The target is a GST N-terminal domain-containing protein from a Chloroflexota bacterium.

Target sequence: MALIMYSIPGCGTCARAKREMIAEEIDFEERNININEQWYQEAIKLAVTVPIFIHEDDRVEIGWRGDSGCLFQ

Starting minibinder: SIILSPEEYKRFFKENEEKFMEKFRKHRSEVTNLVDAYRRGDLKPIILANFLVLAAKEAGLPPIDREQLAELLKKDPHLVQVFMEFLIAFNNQ

A model of the two together, with the target as the first chain:
């Protein structure tokens, strides 16, 4: 039961999502796509912006609570 | 994956315009990001190519070769302009 979050350092939307999830005690696994080629390859199959969430039921969510996020670099 | 010429991509997009529009509506934040990057001169062709590939896949259309489309977009600014003018028009609705 792990919420997966693909992220890029320096993306304000990613930072806000992490802060809010931590504050709300939502467990998640962060996948920084800038340091892991496999995670980058997984993420580009899903969207062109971060954050990208994969929920425990495999539902993919792009963005965070209405925020647009950041294009891949 | 299908591999198309620039003229074939324009036709493919036009023939499936409504299916692409449906996906653009579901991904408006990504469209806005693409338009903003294009206006700043920061849009990388591979990013636009990937968005179009994902949109086609979600629409149930034949799979597009991302790398081939990206190379065409790098070589053909007119093709980029065609796609971006459509996204800009969509984004203004």
């Amino acid at each position: 039961m792990a919420l997966i979050m693909y992220s890029i350092p320096g993306c304000g939307t990613c930072a806000r999502a992490k802060r809010e999830m931590i504050a709300e005690e939502i467990d998640f696994e962060e996948r920084n796509i800038n340091i892991n080629e496999q995670w980058y390859q997984e993420a580009i199959k899903l969207a062109v912006t971060v954050p990208i969430f994969i929920h425990e039921d495999d539902r993919v969510e792009i963005g965070w609570r209405g925020d647009s996020g950041c294009l891949f670099q | 994956s299908i591999i198309l010429s620039p003229e074939e991509y324009k036709r493919f997009f036009k023939e499936n315009e409504e299916k692409f529009m449906e996906k653009f509506r579901k991904h408006r934040s990504e469209v806005t990001n693409l338009v903003d990057a294009y206006r700043r001169g920061d849009l990388k062709p591979i990013i636009l190519a990937n968005f179009l590939v994902l949109a086609a896949k979600e629409a149930g259309l034949p799979p597009i070769d991302r790398e081939q489309l990206a190379e065409l977009l790098k070589k053909d600014p007119h093709l980029v302009q065609v796609f971006m003018e459509f996204l800009i028009a969509f984004n203004n609705q």

All structures and binding effects described here were predicted by computation, and none was measured.

## Step 1: S29->N + I47->F

The calculation strongly disfavored S29->N + I47->F. In the starting binder, S29 on helix 1 lay against target S68, and I47 on helix 2 against target V48. The variant could not be placed reliably, so neither enlargement could be blamed individually.

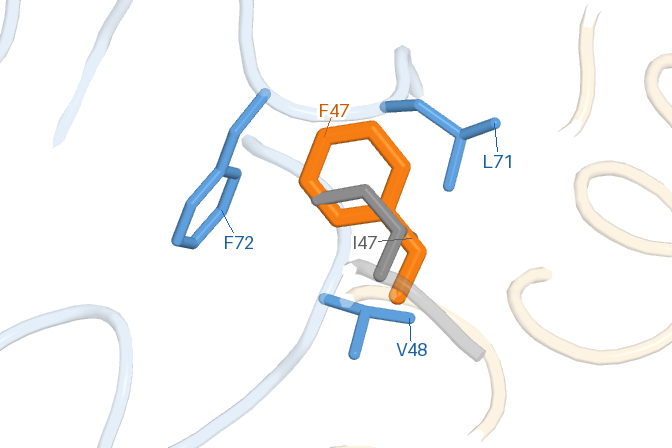
I47->F near target V48, L71 and F72, with the old side chain gray, the new one orange and target residues blue. Throughout, dashed lines are the polar contacts of just the one model drawn; some don't hold up in repeat predictions, and the text doesn't count them.

## Step 2: N33->A

N33->A, on helix 1, was predicted to be advantageous and became the current lead. Asparagine had touched target T49 and L71 and hydrogen-bonded to the S68 backbone. Alanine kept only L71. Perhaps a small nonpolar group fitted better, and the hydrogen bond had not repaid the cost of burying an amide.

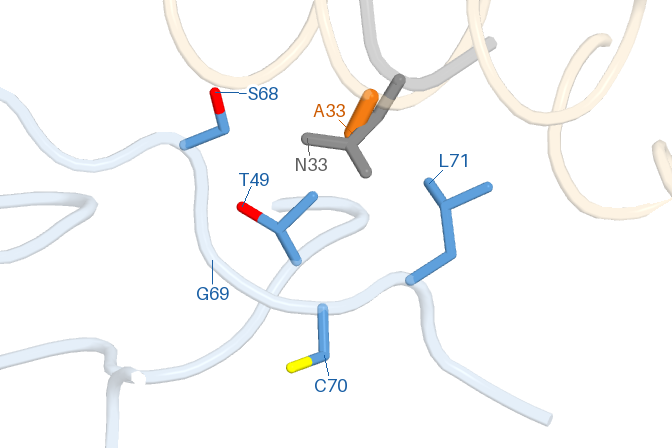
N33->A beside target T49, S68, G69, C70 and L71.

## Step 3: A37->V + K44->N

A37->V + K44->N was predicted to be very damaging. On helix 1, valine made fuller contact with target L71 than alanine had, while the shorter asparagine in the binder's loop lost lysine's contact with target Q73. Crowding or the lost contact could have been responsible.

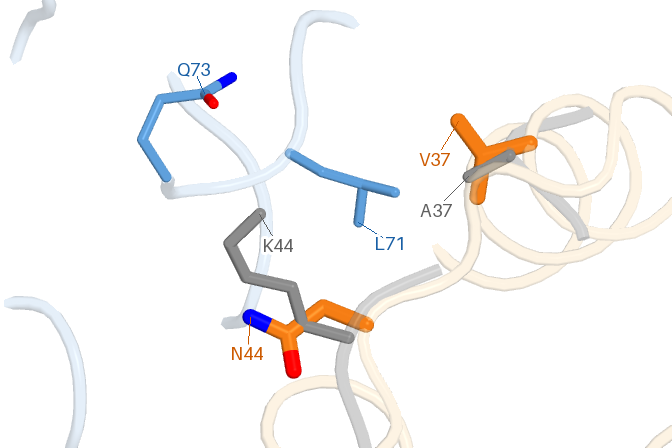
A37->V + K44->N with target L71 and Q73.

## Step 4: S29->H + A33->M

S29->H + A33->M was heavily disfavored. Histidine still met target S68, and methionine reached beyond L71 to T49 and C70. Binder L54 gained target L46, but binder E30 lost target A47 and I62, suggesting that the added bulk displaced helix 1.

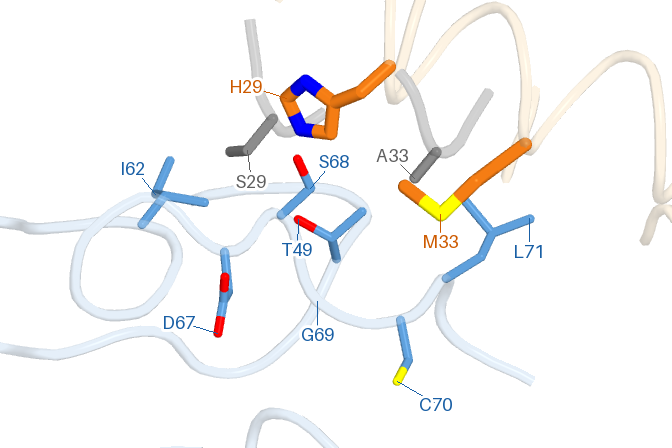
S29->H + A33->M among target T49, I62, D67, S68, G69, C70 and L71.

## Step 5: I47->V

The calculation disfavored I47->V. In the current lead, isoleucine touched both V48 and F72 of the target. Valine, one carbon shorter, kept only V48, so the extra reach into this hydrophobic patch probably mattered.

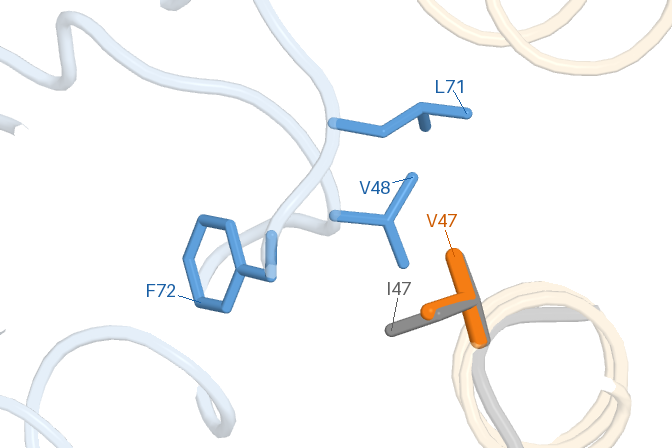
I47->V beside target V48, L71 and F72.

## Step 6: L34->K + F51->W

L34->K + F51->W was predicted to be severely damaging. Binder L34 had rested against target L71, and F51 against target V48. No dependable binding geometry emerged. A charge beside a nonpolar surface or an oversized ring could each explain that.

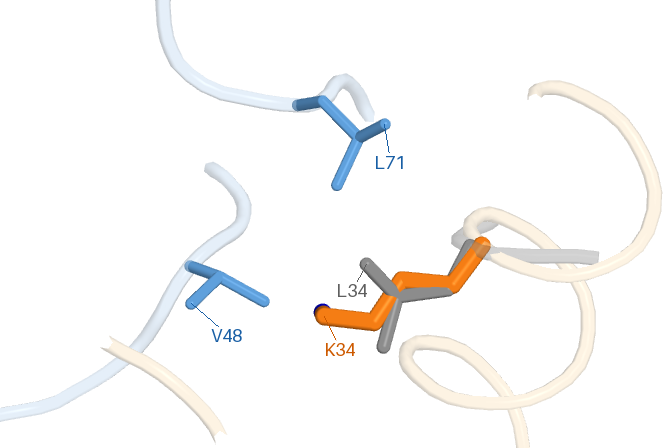
L34->K near target V48 and L71, overlaid on the earlier design's pose.

## Step 7: K44->F

K44->F was disfavored by the calculation. Lysine had lain against target Q73, whereas phenylalanine only grazed it. In this setting, the rigid ring apparently replaced the flexible chain poorly.

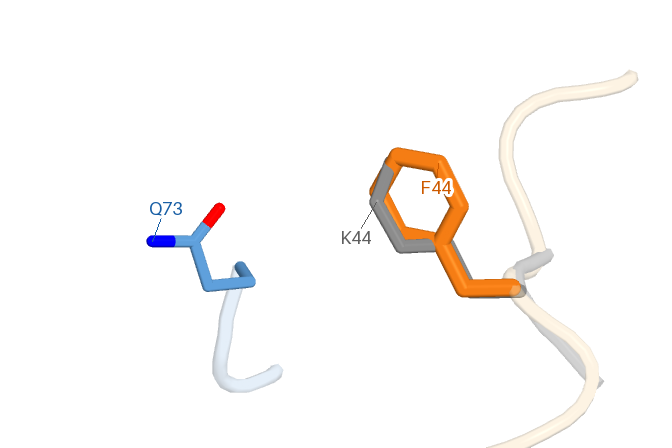
K44->F beside target Q73.

## Step 8: L34->D + F51->L

The calculation came out strongly against L34->D + F51->L, and the variant's placement was uncertain. It put a charge where leucine had met target L71 and shrank the side chain facing target V48. As in step 6, disturbing both hydrophobic contacts left their separate contributions unresolved.

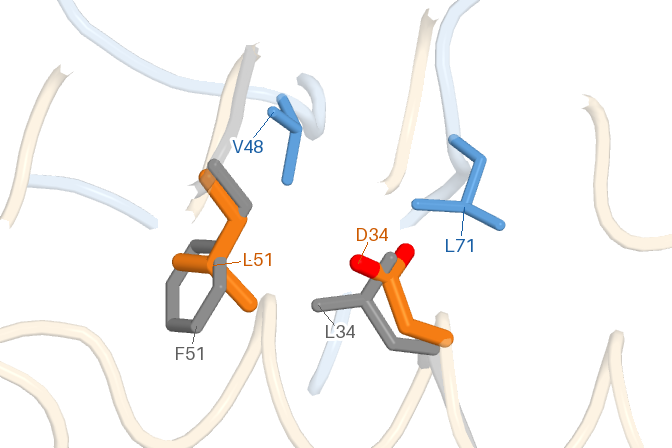
L34->D + F51->L near target V48 and L71, overlaid on the earlier design's pose.

## Step 9: E30->I

E30->I alone was predicted to be highly damaging. This helix 1 glutamate had touched target A47, V48 and I62 and hydrogen-bonded to the V48 backbone. With isoleucine, whose side chain cannot form that bond, no trustworthy complex was found. The glutamate likely served as a polar anchor.

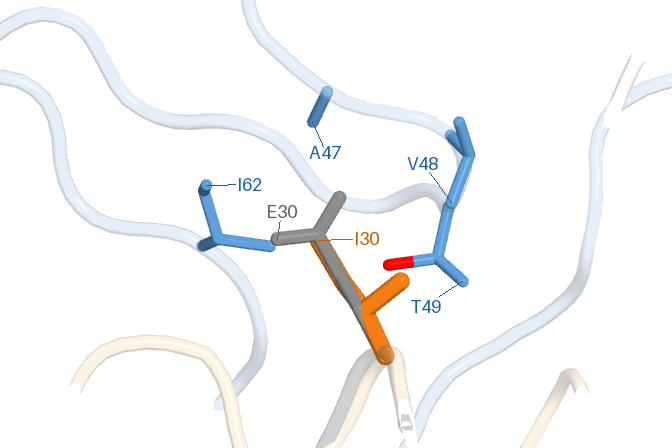
E30->I near target A47, V48, T49 and I62, overlaid on the earlier design's pose.

## Step 10: S29->A + L54->I

S29->A + L54->I was disfavored. Alanine still touched target S68. On helix 2, isoleucine kept leucine's contacts with target K45 and A47 and added L46, while binder L34 gained target V48. These contacts did not explain the setback.

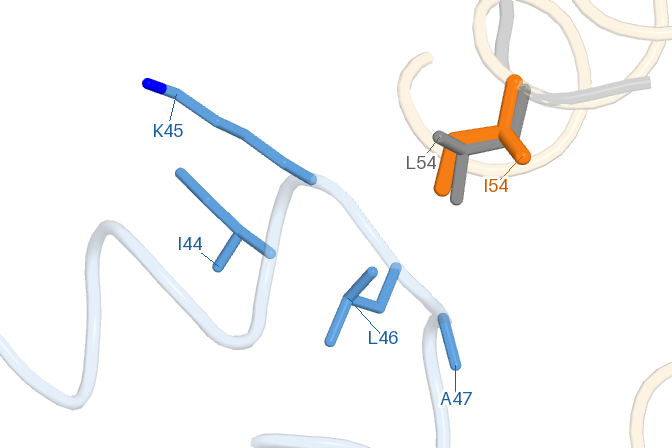
L54->I beside target I44, K45, L46 and A47.

## Step 11: A33->I + L43->P

A33->I + L43->P was predicted to be very damaging. Isoleucine added target T49, S68 and G69 to the L71 contact, but binder I47 lost target F72. Proline, like leucine, only brushed target L71. Bulk at position 33 or a stiffened binder loop might have shifted the fit.

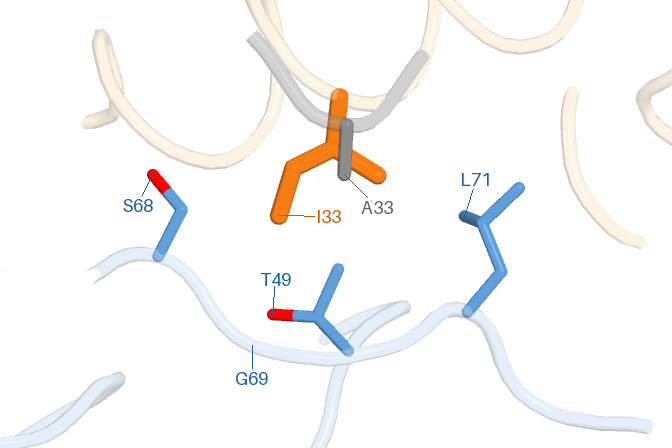
A33->I among target T49, S68, G69 and L71.

## Step 12: K44->F + N50->R

The calculation favored K44->F + N50->R, which became the current lead. On helix 2, N50 had touched target V48 and hydrogen-bonded to the target I44 backbone. Arginine kept both interactions, lay against I44, and added hydrogen bonds to the backbones of target A47 and F72.

Binder F44, I46 and I47 all met target Q73, and binder S29 gained a hydrogen bond to the target I62 backbone. Since K44->F alone had been disfavored, arginine probably drove the gain, its long side chain offering hydrogen-bond donors to well-separated carbonyls.

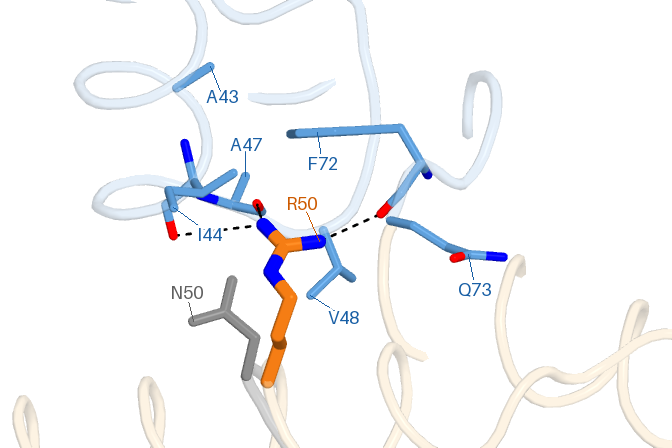
N50->R among target A43, I44, A47, V48, F72 and Q73.

## Step 13: K23->Y + I46->E

K23->Y + I46->E was predicted to be advantageous and was carried forward as the current lead. Binder position 23 had no persistent target contact before or after. On helix 2, glutamate replaced isoleucine's nonpolar contact with target Q73 by a hydrogen bond. That polar pairing was a plausible cause, although neither substitution was tried alone.

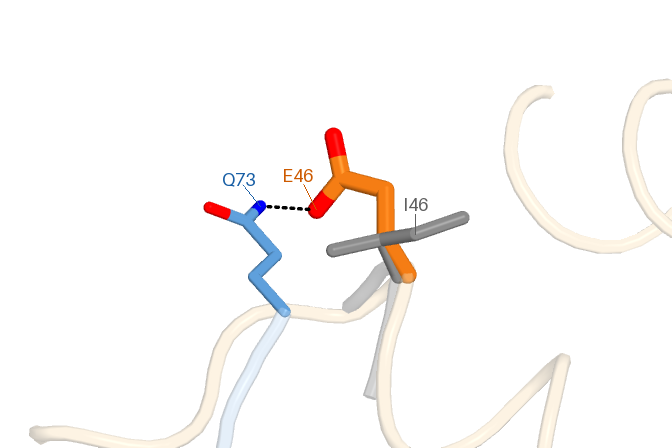
I46->E beside target Q73.

## Step 14: A33->I + A37->S

A33->I + A37->S was predicted to be damaging. Isoleucine added target T49 and S68 to L71, while serine, like alanine, only skimmed L71. Binder S29 and R50 lost their hydrogen bonds to the backbones of target I62 and I44, respectively. Again, bulk at position 33 may have cost contacts elsewhere.

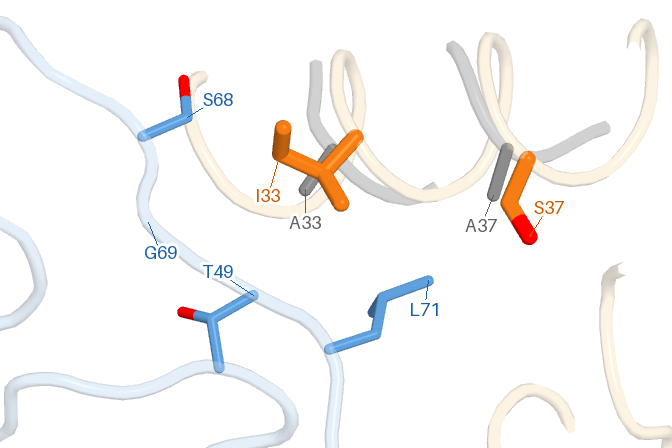
A33->I + A37->S with target T49, S68, G69 and L71.

## Step 15: S29->L + A33->W

S29->L + A33->W was strongly disfavored. Binder S29 had hydrogen-bonded to the target I62 backbone and, through its own backbone, to S68, while A33 had touched target L71. The variant found no convincing position, consistent with too little room for these larger side chains.

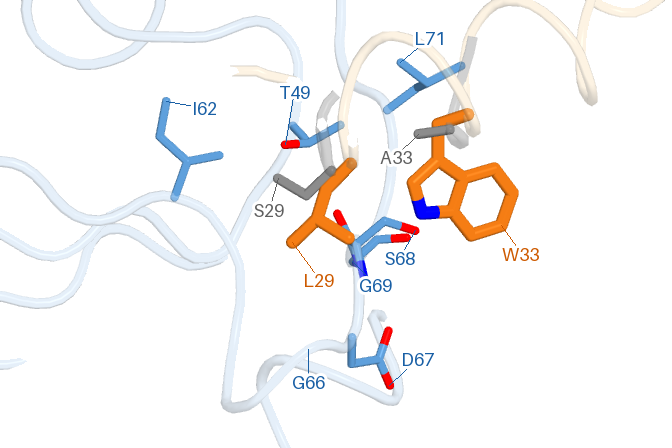
S29->L + A33->W near target T49, I62, G66, D67, S68, G69 and L71.

## Step 16: T32->S + A37->M

The calculation heavily disfavored T32->S + A37->M. On helix 1, serine formed a hydrogen bond to target S68, and methionine pressed against target L71, where both earlier residues had made only glancing contact. The added contacts did not account for the outcome.

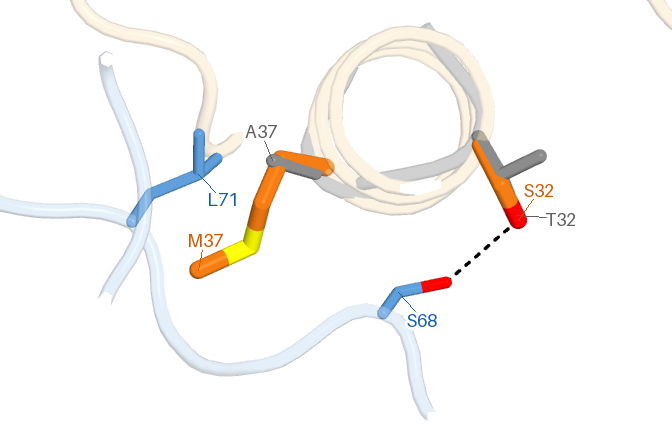
T32->S + A37->M with target S68 and L71.

## What the predictions favor

The best design came from step 13 and carried K23->Y + N33->A + K44->F + I46->E + N50->R. It was strongly favored over the start, with a confidently modelled interface.

Final sequence: SIILSPEEYKRFFKENEEKFMEYFRKHRSEVTALVDAYRRGDLFPEILARFLVLAAKEAGLPPIDREQLAELLKKDPHLVQVFMEFLIAFNNQ

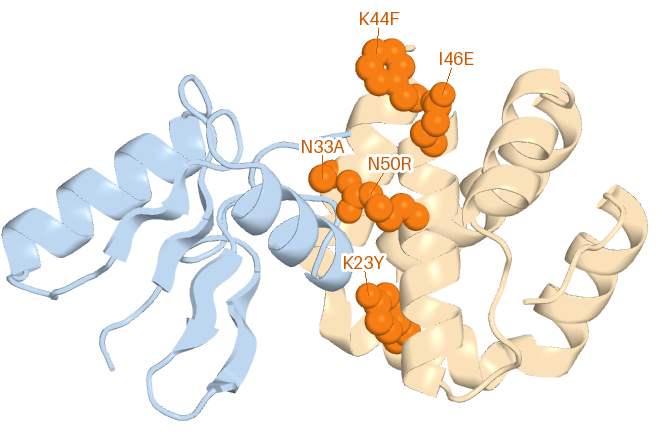
The whole final complex, with the target pale blue, the binder pale orange and side chains that differ from the start as orange spheres.

The predictions favored hydrophobic cover for target V48, L71 and F72, supplied by binder L34, I47 and F51, with L54 against target K45 and A47. Around this, they favored polar side chains that reached the target backbone: S29 to I62, E30 to V48, and R50 to I44, A47 and F72. Target Q73 was met by binder E46 and F44, the latter favored only alongside R50.

Small residues were preferred at binder positions 29, 33 and 37, although the larger replacements for S29, A33 and A37 were all tried in pairs. The calculations argued against shortening I47, making E30 hydrophobic, or charging position 34 while altering F51. Extra contacts alone did not make a design better, particularly when established ones were lost.